User: My target is a response regulator receiver domain, and my binder is a nanobody.

Target: MKVWAATRDSQVIDLLNTAIRMRWPNSGSLIVPDISDQEAPSQIKGCDLAIVDTCLDIVDANEIIHQIRRDSEVPVLALSNSKGDQGVTARALANGADDYIFKPVEIIELIFHIEAVAGIKHSARG

Starting nanobody: DVQLVESGGGSVQAGGSLRLSCAASGRTSGIRVMAWFRQAPGKEREFVVAIFIRSGGTSYADSVKGRFTISVDNAKDTVYLQMNSLKPEDTAVYYCAAVVRPPGTLRTFRYWGLGTQVTVSS

This is the structural model for those sequences.
Amino acid sequence: MKVWAATRDSQVIDLLNTAIRMRWPNSGSLIVPDISDQEAPSQIKGCDLAIVDTCLDIVDANEIIHQIRRDSEVPVLALSNSKGDQGVTARALANGADDYIFKPVEIIELIFHIEAVAGIKHSARG
Amino acid sequence: DVQLVESGGGSVQAGGSLRLSCAASGRTSGIRVMAWFRQAPGKEREFVVAIFIRSGGTSYADSVKGRFTISVDNAKDTVYLQMNSLKPEDTAVYYCAAVVRPPGTLRTFRYWGLGTQVTVSS
């Protein structure tokens, strides 16, 4: 399992590292890109899953999701800060996210969603 | 399977208004999100607005905030886009999109309409 995660949230990064090590101890890896570089779509080649944190403060998460979906079939899981901002969640899904989860994230919930989303074949893009 | 049919496009003078409709049919019970995108000649398709059907949670592109309003008729599986204070730069083909997650699955499907032309003259 090779996961690409666009986030600056150190708690999310630590949780992802723990989850991947627990579930895929021999074959798991996590890439956390430099979001300011804006070369995210080129870094995603060969990844099984992209995770995009919708709470980015420098780069529009929805633009990242859109670019990934335009150029790749890699599954996308969106992270959102709360249930209260359903508009942000709706836009993430519209731009190409396959599912979403809300922070704070429990590790078992995270592993479940990673497995479920990484196993999804994409709907045909038009 | 979900089918989307847009209507309400046309030609209008700058400052005018149009109302677009998108009717969803087929297996509509799994629709989570309805959205509008647009594509001007020679440009990439761009996001206009999305709405989470059950909660009404909405996100607009900055270029249309305050001028465009999305609304939902859940009884008819239809969304509307009220476009006010139209500008020549709003000229595009407007596409409806639906994000669907069928009951009992984690799979997400995305469906698109064929689009409706909006032309705004100076």

How does it sit?

Expert: All structures and outcomes here are computed predictions, untested by experiment. Numbering is sequential along each chain, with no antibody scheme.

The nanobody covers the target helix running from Gln86 to Asn95 and the loop and strand after it. Binder Val33, Ala50 and Phe52 surround target Ala90, Val99 meets target Leu93, and framework residues Phe37 and Phe47 lie against target Ala94 and Arg91. Binder Arg32 and Arg101 form salt bridges with target Asp99, and Glu44 pairs with target Arg70.

Each mutant is compared with the parent, the best design so far.

User: In the model, does A50Y tighten or loosen the complex?

Expert: It loosens the predicted complex greatly. Binder Ala50, in CDR2, rests directly against target Ala90, and the mutant has no reliable placement. A tyrosine ring probably needs more room than this close fit allows.

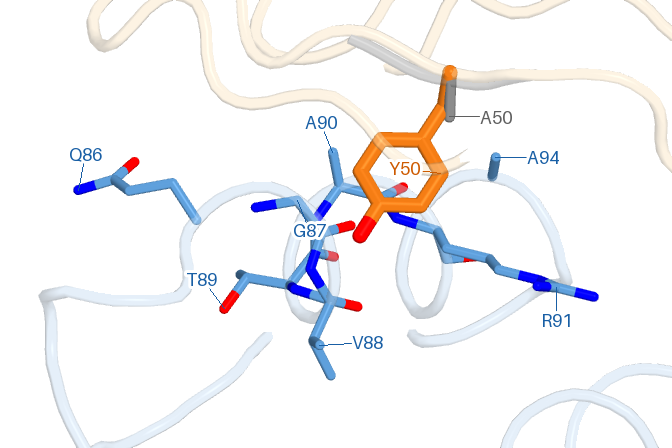
A50Y overlaid on the parent's pose near target Ala90 and Arg91, with the old side chain gray, the new one orange and target residues blue. Here and below, any dashes link polar atoms that lie close in one sampled model; the text counts only contacts that most of the models share.

User: What do A50L and F52M do to predicted affinity?

Expert: They lower it sharply. In the parent, both positions touch target Ala90, and Phe52 also reaches target Gln86. The mutant's pose is uncertain. Leucine may crowd the helix, but the methionine could also be responsible.

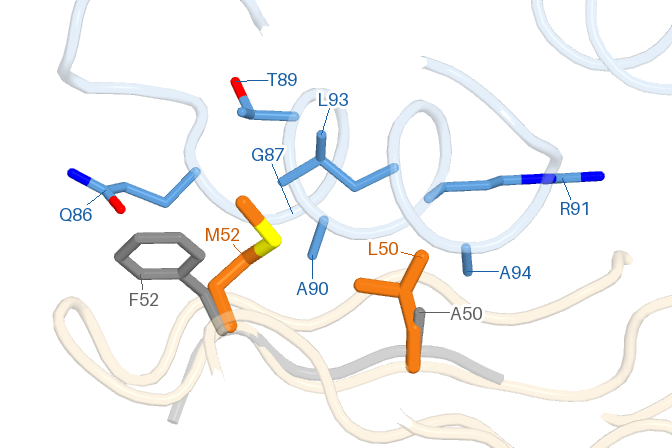
A50L and F52M overlaid on the parent's pose near target Gln86, Ala90 and Leu93.

User: Summarise the binding consequence of R110N.

Expert: Greatly reduced binding is predicted. Arg110, in CDR3, hydrogen bonds to the backbone of target Leu93 and Ala97 and lies against Gly96, where the helix ends. Asparagine gives no dependable pose, perhaps because it is too short to reach that backbone.

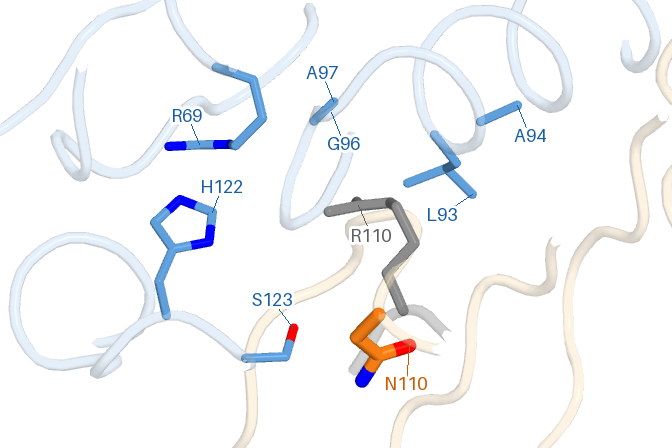
R110N overlaid on the parent's pose near target Leu93, Gly96 and Ala97.

User: Is the complex tighter or looser with A50L and R101K?

Expert: Much looser in the model, which cannot place the binder with confidence. The edits alter the contact with target Ala90 and a CDR3 salt bridge to target Asp99. Lysine keeps the charge, and every enlargement of position 50 has fared badly, so crowding is plausible, though neither edit is isolated.

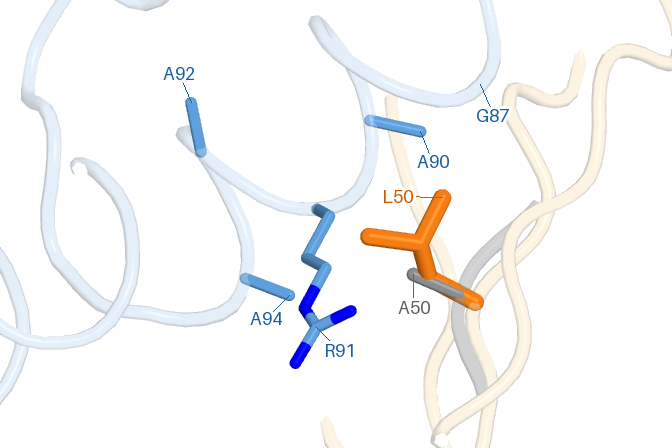
A50L overlaid on the parent's pose near target Ala90, Arg91 and Ala94.

User: How do I51S and R110H affect affinity?

Expert: They raise predicted affinity, and this mutant becomes the parent. Position 51, in CDR2, only grazes target Ala90 with either residue. His110 keeps the hydrogen bond to target Leu93's backbone and the Gly96 contact, but drops the bond to Ala97. Binder Arg32 also stops leaning on target Tyr100. These contacts don't explain the gain, and neither edit alone can be credited.

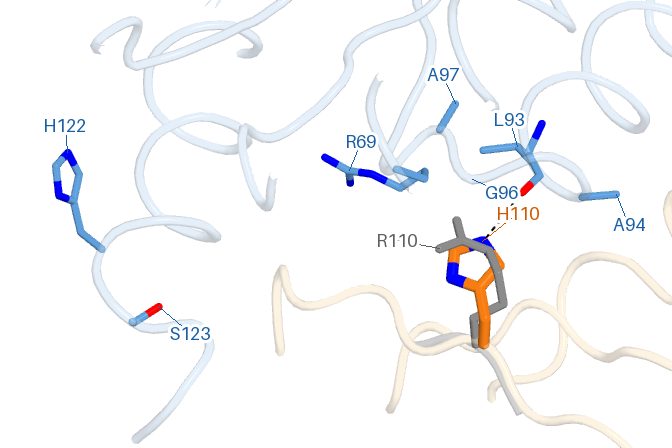
R110H beside target Leu93, Gly96 and Ala97.

User: Sum up T108N for binding.

Expert: Predicted binding is reduced. Thr108, in CDR3, touches target Asp98 and hydrogen bonds to its backbone. Asparagine does the same, so the contacts leave the loss unexplained. Threonine's branched side chain may hold the loop's shape better.

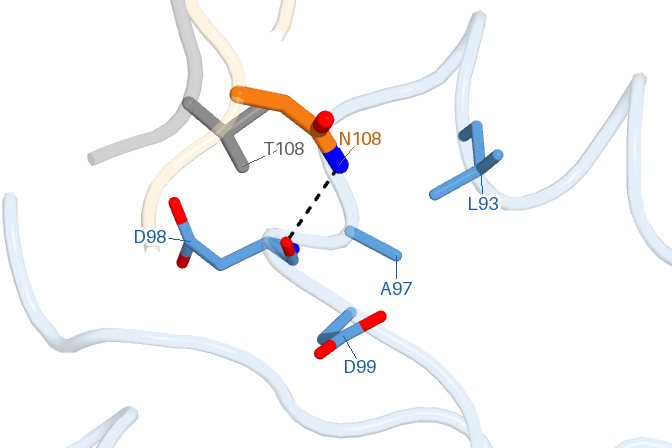
T108N beside target Ala97, Asp98 and Asp99.

User: Do F52D and L106F tighten or loosen the complex?

Expert: They tighten the modelled complex, and both are carried forward. Phe52 spans target Gln86, Thr89, Ala90, Leu93 and Tyr100 in the parent, whereas Asp52 touches only Gln86. In CDR3, Leu106 meets only target Ala116, while Phe106 also reaches Asp99 and Phe112. The larger ring plausibly covers that mostly nonpolar patch better, though the credit cannot be divided.

Elsewhere, binder Tyr60's backbone gains a hydrogen bond to target Arg91, and Ser55 trades its bond with target Gln86 for simple contact. Binder Arg32 loses its salt bridge, and Thr108 its bond to target Asp98's backbone.

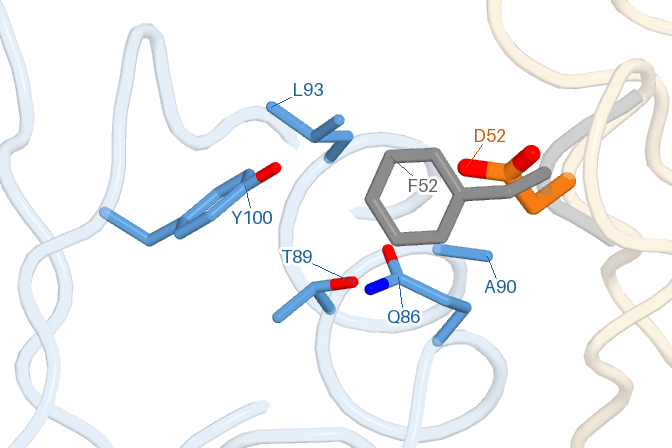
F52D beside target Gln86, Ala90 and Tyr100.

User: What happens to affinity with S59Y and T108H?

Expert: It falls steeply in the prediction. Tyr59, in CDR2, keeps serine's contacts with target Gly87 and Arg91, adding Val88 and a hydrogen bond to Arg91. His108 spreads from target Asp98 to Leu93 and Asp99 and bonds to Asp98's backbone. However, binder Asp52 leaves target Gln86, and Tyr60 loses its bond to target Arg91. The bulkier residues may gain local contacts by shifting the binder out of a better fit.

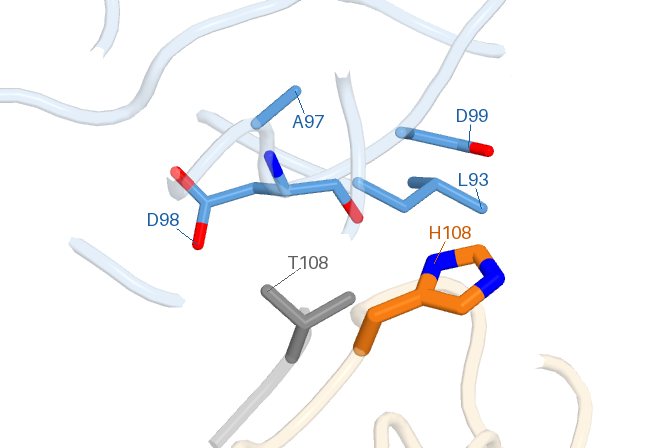
T108H beside target Leu93, Asp98 and Asp99.

User: What is the binding consequence of R107N with T108H?

Expert: Strongly reduced binding is expected. Asn107, in CDR3, keeps the contact with target Ile120 and removes a positive charge near target Arg125. His108 makes the same wider contacts as before, but binder Arg101 loses its salt bridge to target Asp99 and its bond to Asp98's backbone. Those losses may outweigh any relief from repulsion.

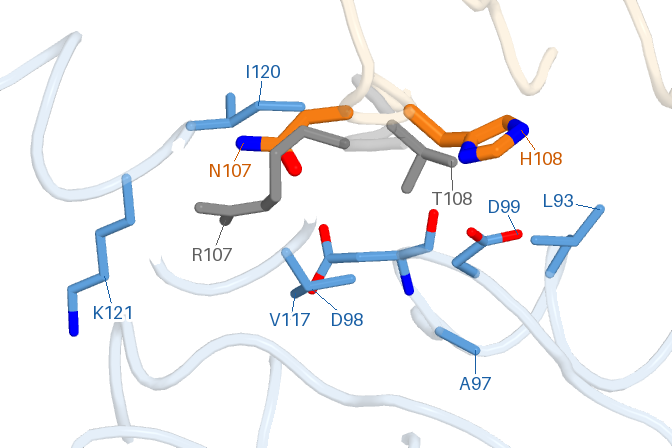
R107N and T108H near target Asp98, Asp99 and Ile120.

User: Tighter or looser with G57H and F109Y?

Expert: Far looser, the model predicts. Gly57, in CDR2, skims target Gln86, Gly87 and Ala90, while Phe109, in CDR3, lies against target Arg125. The mutant has no trustworthy pose. A side chain at 57 may crowd the start of the helix, but the added hydroxyl at 109 could matter too.

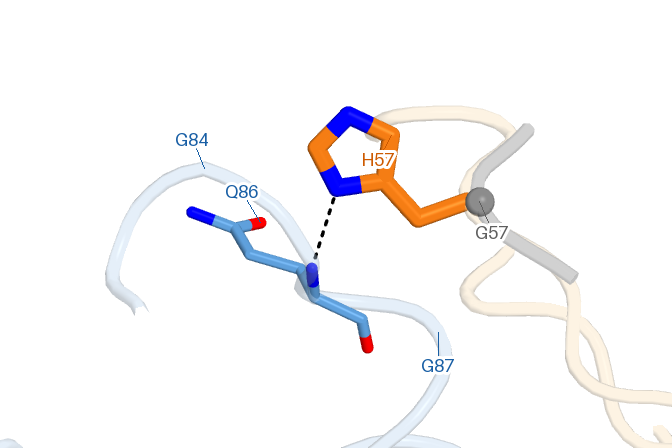
G57H near target Gly84, Gln86 and Gly87.

User: What do V33I and R107G do to affinity?

Expert: They cut predicted affinity heavily, leaving the binding pose unresolved. Val33, in CDR1, sits against target Ala90 and Leu93, where isoleucine may be too large. Glycine removes the side chain that meets target Ile120 and could make CDR3 floppier. Either could account for the loss.

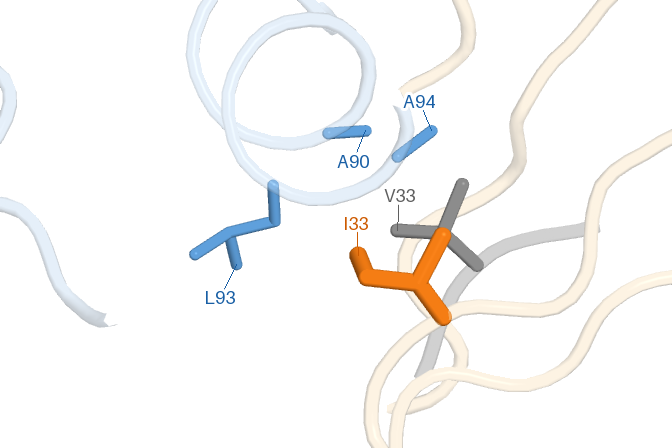
V33I beside target Ala90, Leu93 and Ala94.

User: Summarise binding for D52F with R101F.

Expert: Predicted binding is much weaker, with no settled pose. Phenylalanine replaces the aspartate beside target Gln86, and the arginine that engages target Asp99 and Asp98's backbone. Earlier parents accommodate Phe52, so losing Arg101 is the likelier cause: a nonpolar ring cannot pair with a carboxylate.

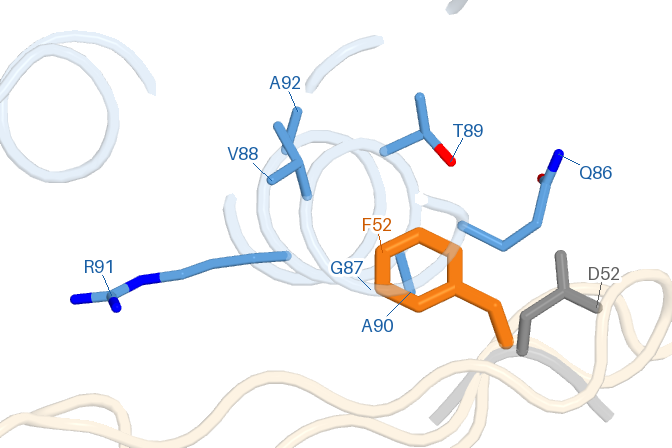
D52F overlaid on the parent's pose near target Gln86, Thr89 and Ala90.

User: Does H110R tighten or loosen the complex?

Expert: It tightens the predicted complex and gives the new parent. His110 bonds to target Leu93's backbone; Arg110 bonds to Ala94's instead, keeps the Gly96 contact and reaches target Arg69. Binder Arg107 also gains a bond to target Glu73's backbone. Arginine's length and hydrogen-bond donors seem to suit the helix end, so the earlier gain with I51S and R110H is no evidence of a general preference for histidine.

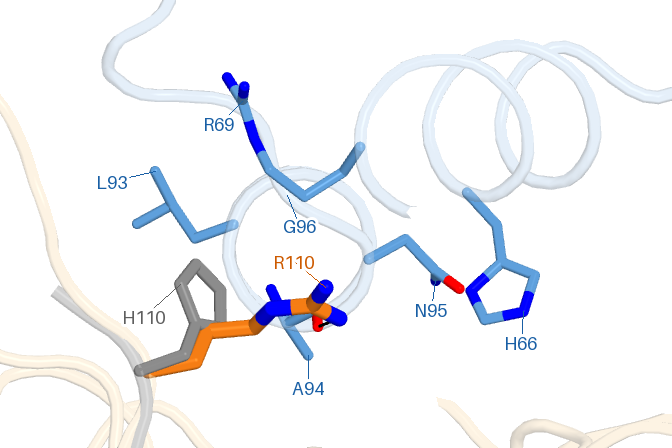
H110R beside target Arg69, Ala94 and Gly96.

User: How does affinity respond to T28I and S51I?

Expert: Predicted affinity holds about steady, so the parent stays. Position 28, in CDR1, has no lasting target contact with either residue, and position 51 still just brushes target Ala90. Both appear peripheral in this parent.

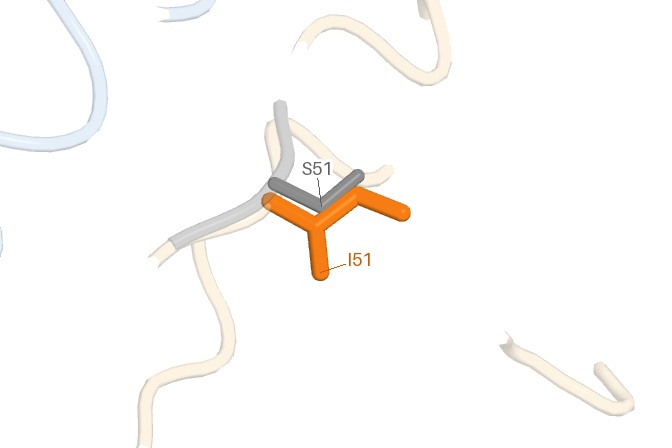
S51I, with no target residue near enough to be drawn.

User: Give the binding consequence of T108R.

Expert: Modelled binding is essentially unaltered, and Thr108 stays. Threonine bonds to target Ala97's backbone and, through its own backbone, to target Asp98. Arginine keeps the latter, swaps the Ala97 bond for one to Asp98's backbone, touches Leu93 and forms a salt bridge with Asp99. Binder Ser59 gains a bond to target Arg91, but Arg101 loses its bridge to target Asp99. One arginine seems simply to replace the other.

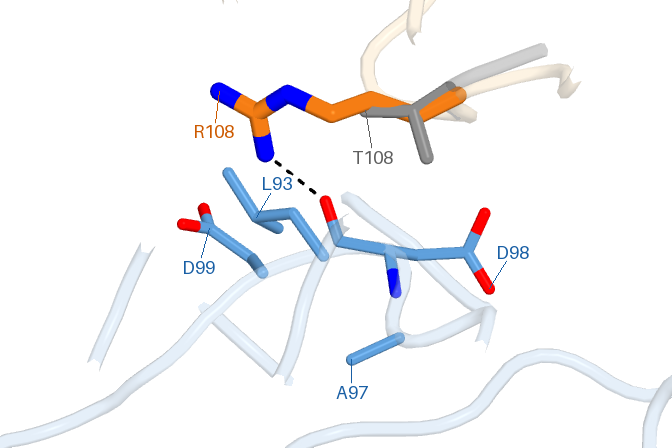
T108R beside target Leu93, Asp98 and Asp99.

User: Do D52Y and F106L make the complex tighter or looser?

Expert: Much looser by prediction, and the pose becomes uncertain. In the parent, Asp52 touches target Gln86, and Phe106 covers target Ala116 and Val117. Leucine may cover less of that patch, and tyrosine may fit poorly by the helix. The pair nearly reverses F52D and L106F, supporting that combination without separating its parts.

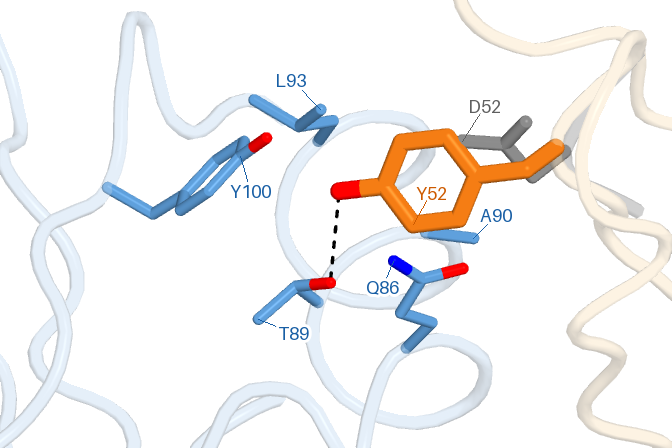
D52Y near target Gln86, Ala90 and Tyr100.

User: What is the effect of G57Y and R101T on affinity?

Expert: A large predicted drop. Where glycine only skims the helix, Tyr57 contacts and hydrogen bonds to target Gln86, but binder Asp52 and Ser55 lose touch with that residue. Thr101 gives up the salt bridge to target Asp99 and makes no stable contact. Binder Arg32 gains contact with target Leu93, while Tyr60 loses its bond to target Arg91. Both a displaced CDR2 and the missing charge could contribute.

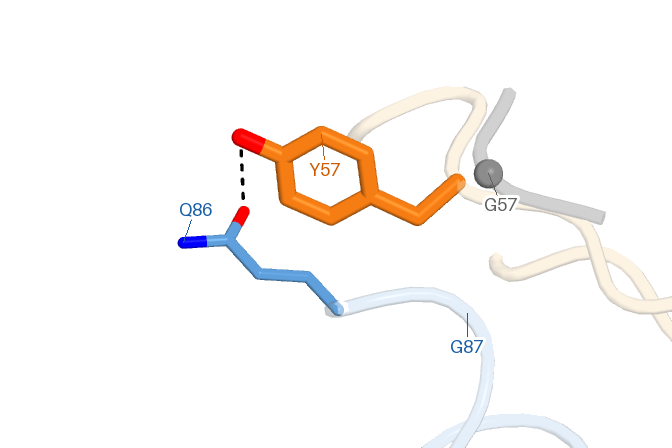
G57Y beside target Gln86 and Gly87.

User: Summarise what S59H and T108L mean for binding.

Expert: Reduced binding is predicted. His59 keeps the contacts with target Gly87 and Arg91 and adds a hydrogen bond to Arg91, but binder Tyr60 loses its own. Leu108 touches target Leu93 and Asp98 without threonine's hydrogen bonds, and binder Arg101 loses its salt bridge. Those polar losses seem to outweigh the gains, which include binder Phe106 reaching target Asp99 and Arg110 bonding to the backbone of target Leu93 and Gly96.

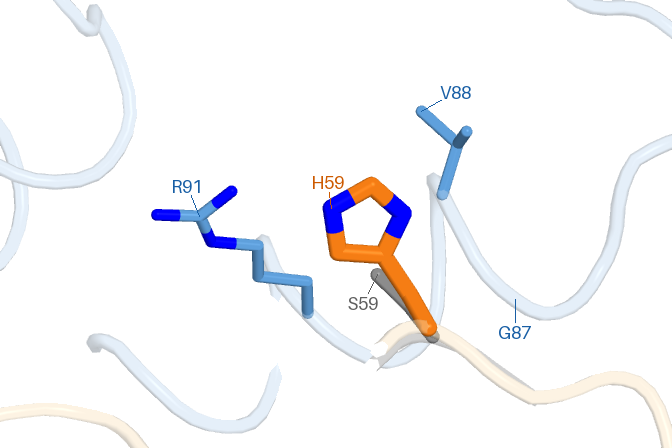
S59H beside target Gly87, Val88 and Arg91.

User: Which design is best overall?

Expert: The parent produced by H110R, which differs from the start by I51S, F52D and L106F. It is predicted to bind far better than the start, with a confidently modelled interface.

Final nanobody: DVQLVESGGGSVQAGGSLRLSCAASGRTSGIRVMAWFRQAPGKEREFVVASDIRSGGTSYADSVKGRFTISVDNAKDTVYLQMNSLKPEDTAVYYCAAVVRPPGTFRTFRYWGLGTQVTVSS

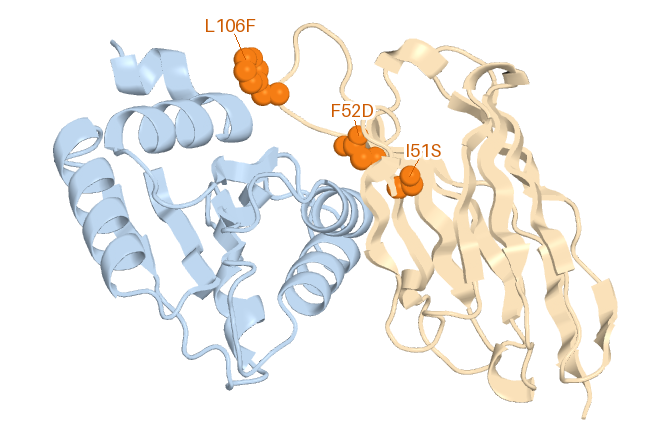
The final complex, with the target pale blue, the binder pale orange and side chains that differ from the start as orange spheres.

User: What does this target want from a binder?

Expert: The predictions favor a close, mostly nonpolar fit over target Ala90, Leu93 and Ala94, supplied by binder Val33, Ala50 and Val99, with Phe37 and Phe47 alongside. Small residues at binder 57 and 59 seem to suit the helix near target Gly87. Asp52 by target Gln86 and Phe106 on target Ala116 and Val117 are favored as a pair.

Around that core, they favor polar anchors: binder Arg101 for target Asp99, Arg110 for the backbone at the helix end, and Thr108 for target Ala97 and Asp98, though arginine is tolerated at 108. Binder Arg107 and Glu44 add salt bridges to target Asp98 and Arg70.

They argue against tyrosine at binder 50 and asparagine at 108 or 110. Evidence from paired edits also warns against enlarging 33, 50, 57 or 59 and against replacing Arg101 or Arg107. Added contacts are a poor guide when existing ones are lost in exchange.